Side-chain replacements in a minibinder against a Death-on-curing protein

The surface covered by the binder was a largely helical face of a Death-on-curing protein from Bacillales, together with the chain's C-terminal tail. It mixed aromatic and aliphatic side chains with arginines and lysines. The binder, 64 residues long, lay against it with its first and third helices.

Target sequence: MNYISEQDIVRINAYVIEKYSPGEQKGINSYKELDSARNRPKQSLFGKDAYPTLFTKCATLCHSLIKNHPFYNANKRTALWSLIYMLRINGYKLTASEETVEEMILFIAQRDDKTINLQEHIQFISEWIERHTEKQIRS

Starting binder: MTLVEYDDKAVALLQNPNATAEDAKQLLEEVKASPAYDPDDPDTKDLLMKLDFAIFMLGEREKQ

Here is the predicted structure of the unmutated complex.
């Protein structure tokens, strides 16, 4: 299992701002929230991995980056590109269209975590990621 | 070399702490010289974006 680093998430924030919204302020608004989002995929409960699959790990990372707002700007795009990067370093490619991805990102952003079963929500996101992800085939 | 094999090389550069943006730029030139290169092909465009990303990421990493 290859994990995205905190520094890579910060670099991705810079990249997506440069590419899609130049002029917006780059960088970390809350170091605590970024540290929390980056470490959540590694979380353990009762001596077991809380997020045992690549897809549940990616789901929790993406969810945390969107909801915790660790950056000044581009938290949603940073979450998407971090998800893509984490999948890619584990040999997987996200295949969903940009529109389909945007719908899922808004779905995550608009839900009130206080009124939902969070475990079920993360499982739903992970299943969506798995359905829209393919293993890279080598010739 | 296939487009997937080039992407694997880009990932290896990103994960190599000693790799540089120049390494990713050289890989980009190698892709453009490849028989598989077709700038109108969606898979080629995707690889070019992935190399642009790698060049940026390695460039930022080098600043520290």
């Amino acid at each position: 299992m290859n994990y995205i680093s905190e520094q890579d998430i910060v670099r991705i924030n810079a990249y997506v701002i440069e590419k899609y919204s130049p002029g917006e302020q780059k960088g970390i608004n809350s170091y605590k929230e970024l540290d929390s989002a980056r470490n959540r995929p590694k979380q353990s409960l009762f001596g077991k991995d809380a997020y045992p699959t690549l897809f549940t790990k990616c789901a929790t990372l993406c969810h945390s980056l969107i909801k915790n707002h660790p950056f000044y700007n581009a938290n949603k795009r940073t979450a998407l590109w971090s998800l893509i990067y984490m999948l890619r370093i584990n040999g997987y490619k996200l295949t969903a269209s940009e529109e389909t991805v945007e719908e899922m990102i808004l779905f995550i952003a608009q839900r009130d975590d206080k009124t939902i079963n969070l475990q079920e929500h993360i499982q739903f996101i992970s299943e969506w990621i798995e359905r829209h992800t393919e293993k890279q085939i080598r010739s | 070399m296939t487009l997937v094999e080039y992407d694997d090389k880009a990932v290896a550069l990103l994960q190599n702490p000693n790799a540089t943006a120049e390494d990713a730029k050289q890989l980009l030139e190698e892709v453009k010289a490849s028989p598989a290169y077709d700038p109108d092909d969606p898979d080629t465009k995707d690889l070019l974006m992935k190399l642009d990303f790698a060049i940026f990421m390695l460039g930022e990493r080098e600043k520290q």

All structures and binding changes here were computed, not measured, and each outcome reflects how a structure prediction model judged the variant's interface. Each variant was made from the current lead, the best design up to that point.

The first variant carried A12D, in the binder's first helix, and its predicted affinity came out ahead of the starting design's. Neither alanine nor aspartate held a steady contact with the target, so the contacts did not explain the gain, though an added negative charge may have suited this rather basic surface. A12D was carried forward.

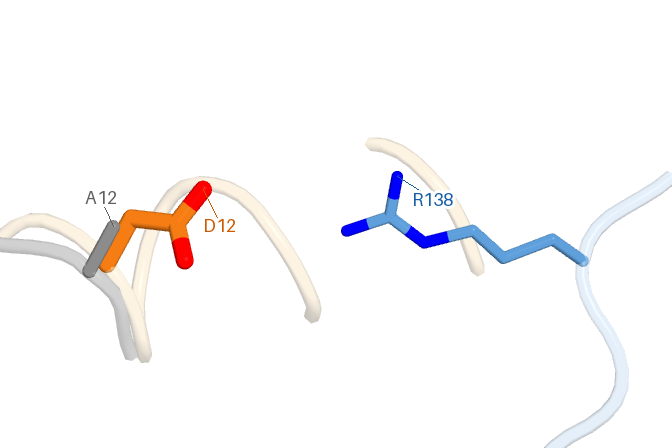
A12D near target R138, with the old side chain in gray, the new one in orange and target residues in blue. Throughout, dashed lines are the polar contacts of just the one model drawn; the text goes by what most predictions agree on, which may be fewer bonds.

For R61S, in the third helix, predicted affinity was severely compromised. The arginine had lain against target R11, and with serine the model could no longer place the binder with confidence. Despite their like charges, arginines can stack through their flat ends and long stems, and serine was probably too short to replace that contact.

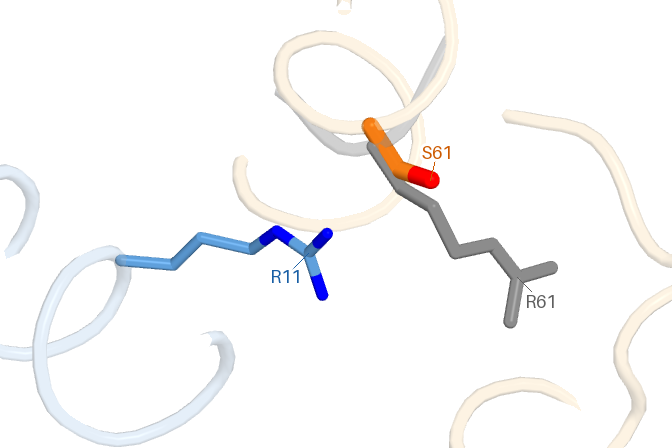
R61S and target R11, with the variant laid onto the earlier design's pose.

With Q15L in the first helix, the binder was expected to track the current lead closely. Leucine rested on target I89 as glutamine had, suggesting that the amide was dispensable, while a salt bridge from binder D43 to target K93 dropped out. The lead kept its glutamine.

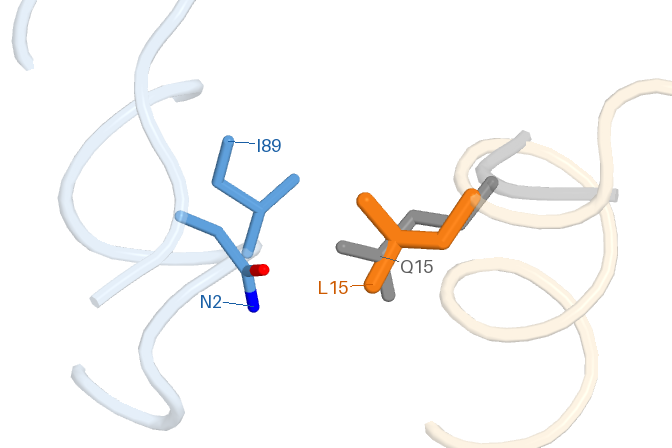
Q15L with target N2 and I89.

The modelled affinity of the Q64Y variant fell far behind the lead's. The glutamine, at the binder's C-terminus, had hydrogen-bonded to target R11, whereas tyrosine found no stable partner. A rigid ring presumably could not offer an acceptor where the flexible amide had.

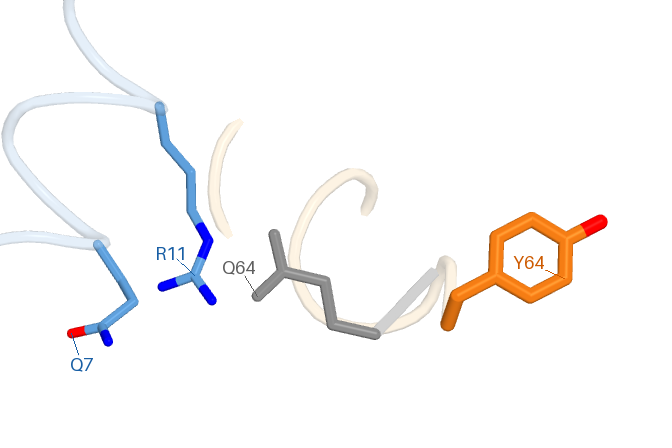
Q64Y with target Q7 and R11.

K50Y, in the third helix, left predicted affinity essentially unaltered. The lysine had leaned on target R88, with its positive charge close to both R88 and K93. Tyrosine kept the R88 contact without the repulsion. Binder D12 also gained a salt bridge to target R138, and binder D46 settled against target K93. This plausible tidying of charges brought no net benefit and was not kept.

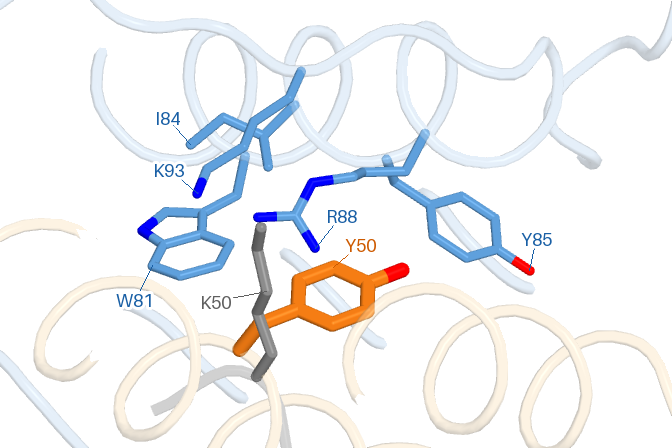
K50Y among target W81, I84, Y85, R88 and K93.

With Q64N, the binder was predicted to underperform the lead. Asparagine has the same amide on a stem one carbon shorter, and it only grazed target R11 where glutamine had formed a hydrogen bond. Taken with the tyrosine result, this suggested that the position needed reach as well as a suitable polar group.

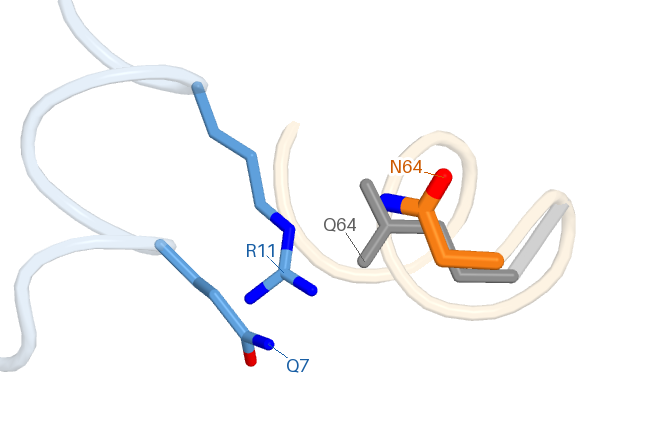
Q64N with target Q7 and R11.

Set against the lead, the Q15E variant came out far behind in computed affinity. Glutamine had sat against target I89, but glutamate merely brushed I89 and N2, and binder L14 lost its contact with target Y85. Since leucine had been tolerated and glutamate is nearly glutamine's shape, the likely problem was a charge, reluctant to shed its water, beside a hydrophobic side chain.

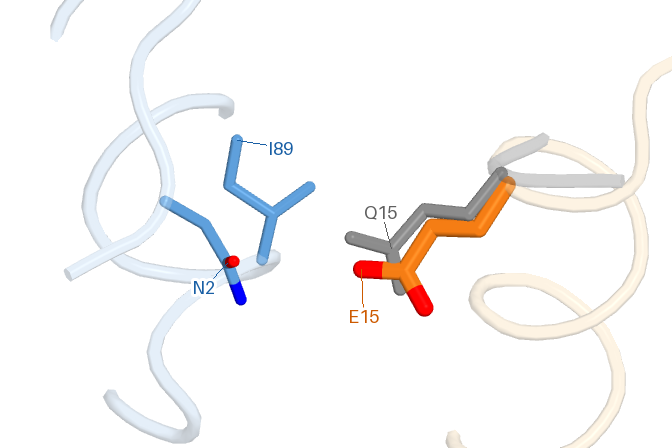
Q15E with target N2 and I89.

The next variant combined D8N and L14K in the first helix, and its predicted affinity was badly compromised. Binder D8 had lain along target R138 and formed a salt bridge with it, while binder L14 had rested on target Y85. After the replacements, no reliable binding arrangement emerged. One removed a complementary charge and the other put a charge at a hydrophobic contact, but their effects could not be separated.

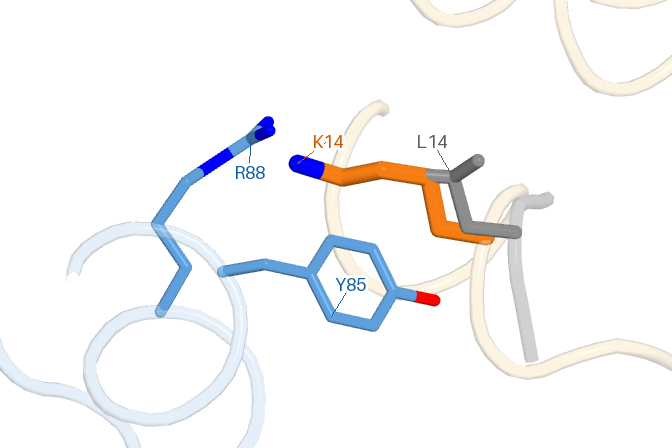
L14K with target Y85 and R88, with the variant laid onto the earlier design's pose.

Carrying M49V in the third helix, the binder was expected to stay about level with the lead. Methionine had lain against target W81, whereas the shorter valine made only glancing contact with W81 and Y15. The salt bridges from binder D43 and D46 to target K93 also disappeared. These contacts apparently contributed little on balance, and the lead stayed as it was.

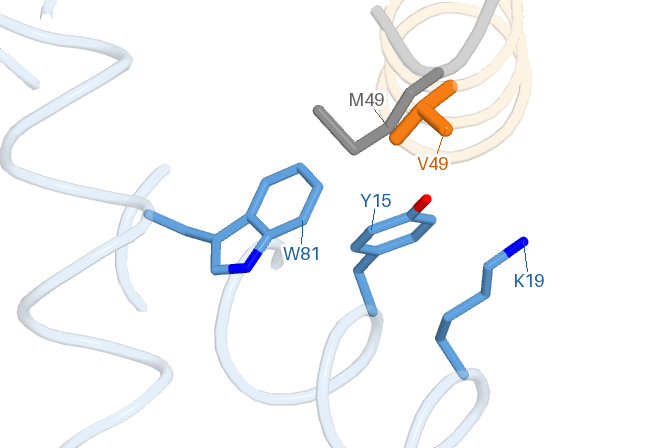
M49V with target Y15, K19 and W81.

The variant pairing A10I with L14V, both in the first helix, came out behind the lead in predicted affinity. Alanine had just reached target R88, and isoleucine made no lasting contact, while valine still met target Y85 as leucine had. Binder D8 and D12 gained salt bridges to target R88 and R138, respectively. However, binder D7 lost its hydrogen bond to target Q136, V11 came off target I89, and D43 lost target K93. Both new residues are beta-branched and less suited to a helix, so the helix may have shifted, though neither could be singled out.

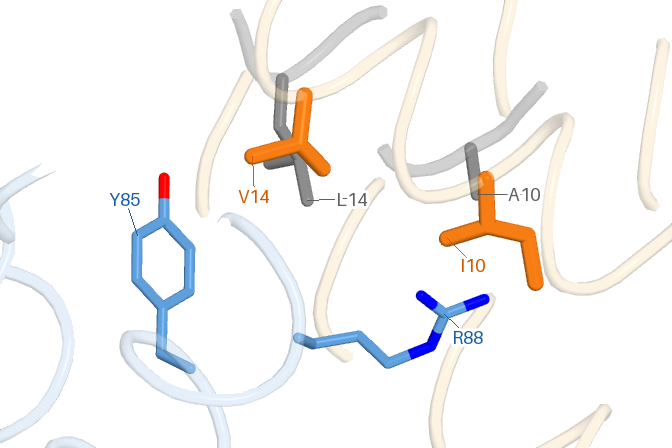
A10I and L14V with target Y85 and R88.

For V11M together with F53V, modelled affinity was heavily compromised. Binder V11, in the first helix, had fitted against target R88 and I89. Binder F53, in the third, had nestled among target I12, Y15, W81 and Y85. With both replaced, the model settled on no convincing complex. Shrinking the ring probably left a hollow in that hydrophobic cluster, but the longer methionine could also have crowded its neighbors.

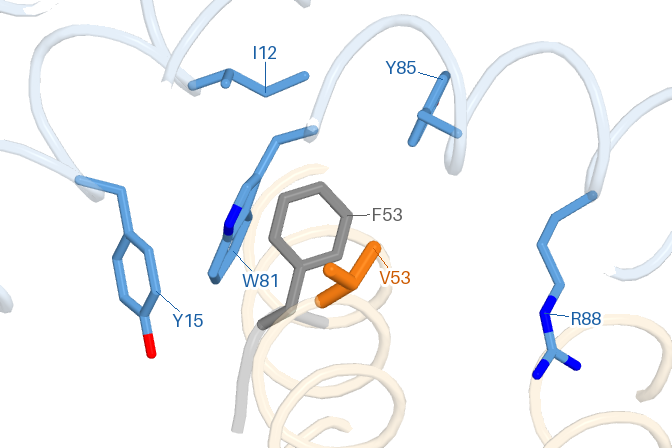
F53V among target I12, Y15, W81, Y85 and R88.

With D7E in the first helix and K50W in the third, the binder was predicted to outbind the lead. Binder D7 had formed a salt bridge with target R88 and a hydrogen bond to Q136. The longer glutamate kept both, lay along R88 and also reached target K93. Tryptophan removed the lysine's like charge and extended its contact from target R88 to W81 and Y85. Elsewhere, binder D12 paired with target R138, and D43 let go of target K93. Since tyrosine at position 50 had made little difference, removing the charge was probably not enough by itself. The broader ring, the longer acid or both may have supplied the gain, and both joined A12D in the lead.

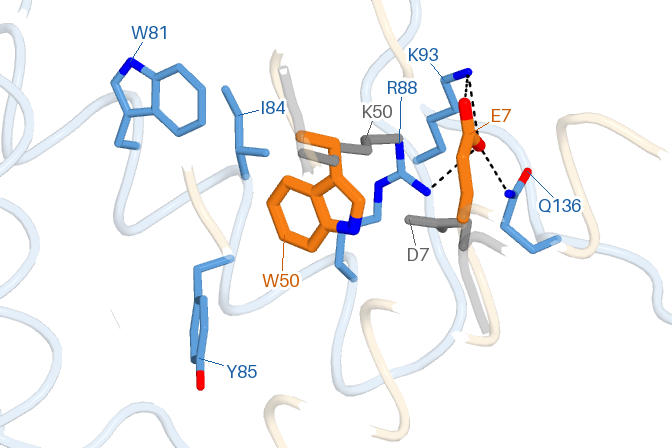
D7E and K50W with target W81, I84, Y85, R88, K93 and Q136.

The computed affinity of the Q15D variant came out behind that of the new lead. Aspartate made only slight contact with target I89, where glutamine had rested, and binder V11 lost I89 too. As with glutamate, an acid seemed a poor neighbor for this hydrophobic spot.

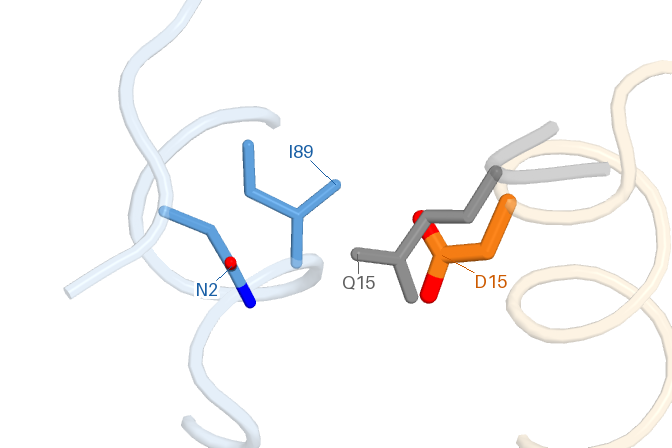
Q15D with target N2 and I89.

For D8E in the binder, predicted affinity was about unchanged. Glutamate preserved aspartate's packing and salt bridge with target R138, and binder Q64 regained a hydrogen bond to target R11 that the lead now lacked. The extra length seemed to offer nothing new, and the replacement was not kept.

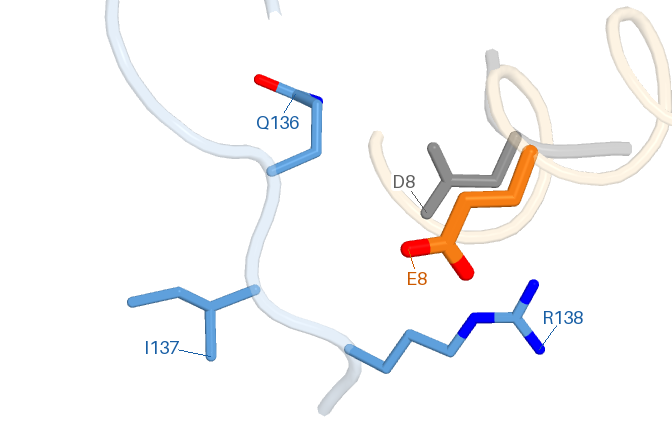
D8E with target Q136, I137 and R138.

With R61D, the binder was expected to underperform the lead. Aspartate stayed against target R11, as arginine had, and added a salt bridge. Meanwhile binder V11 lost target I89, and W50 traded target W81 for I84. Opposite charges were thus no guarantee of improvement. Given the serine result, arginine's length and stacking surface may have mattered more than its charge.

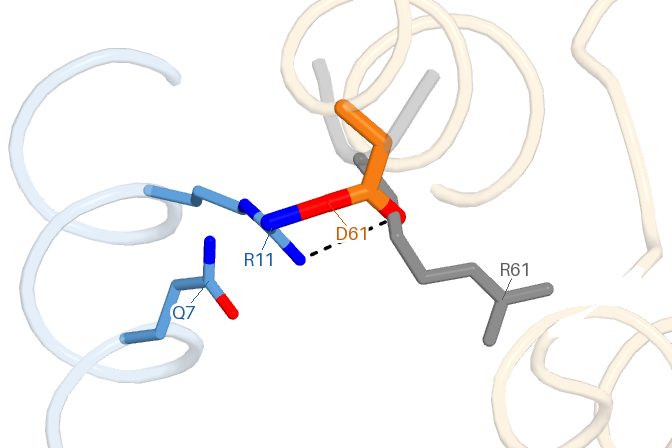
R61D with target Q7 and R11.

The D8F variant came out ahead of the lead in predicted affinity. Binder D8 had engaged only target R138. Phenylalanine gave up that salt bridge but spread across target G91, Q136, I137 and R138. Binder E5 came to rest against target S139, while W50 lost target W81. Since glutamate had changed little, the gain plausibly came from a broad ring covering more of the tail than either acid could. D8F was kept.

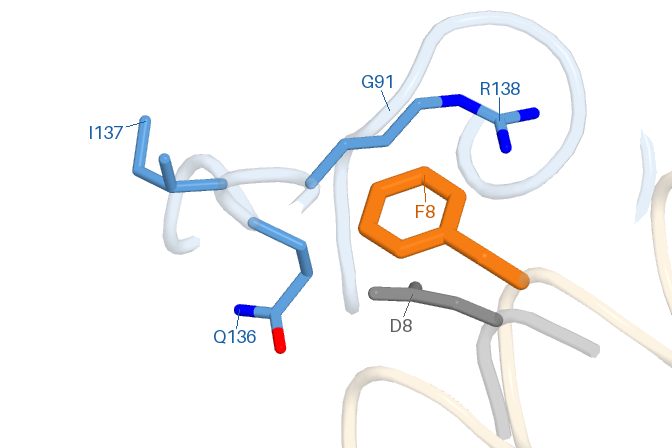
D8F with target G91, Q136, I137 and R138.

That variant, carrying D7E, D8F, A12D and K50W, was the best overall. Its modelled interface was confident, and it was predicted to bind far better than the starting design.

Final binder: MTLVEYEFKAVDLLQNPNATAEDAKQLLEEVKASPAYDPDDPDTKDLLMWLDFAIFMLGEREKQ

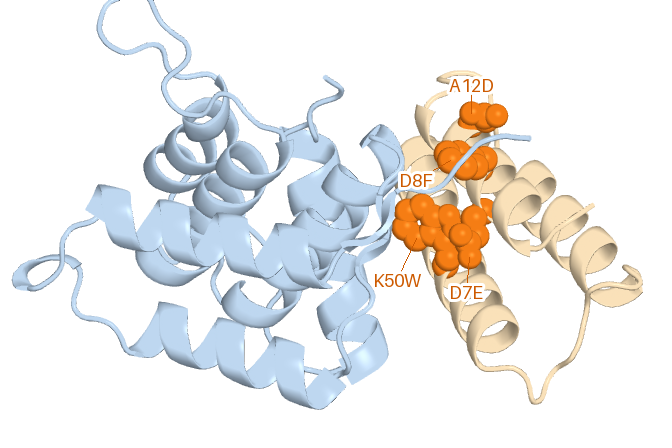
The final complex, with the target in pale blue, the binder in pale orange and side chains that differ from the start as orange spheres.

The predictions favored a hydrophobic center built around binder F53, set among target I12, Y15, W81 and Y85. Binder F56 and M57 extended it along the target's first helix, and V11 and L14 covered target I89 and Y85. This support was partly indirect, since F56 and M57 were never varied and V11, L14 and F53 changed only in pairs. The models also favored phenylalanine at binder position 8 against the target's tail, and tryptophan at 50 over target Y85 and R88, the latter in company with E7.

Around that center, the predictions favored acids facing the target's basic residues. In the final model, binder E7 paired with target K93, D46 with R88 and K93, D12 with R138, and D52 with K19. Near target R11, long side chains were preferred, arginine at binder position 61 and glutamine at 64, although the latter's hydrogen bond came and went. Position 15 accepted neutral glutamine or leucine, and 49 tolerated valine. What the predictions argued against was an acid at 15, a short side chain at 61, asparagine or tyrosine at 64, and, more tentatively, shrinking F53 or putting a charge in place of L14.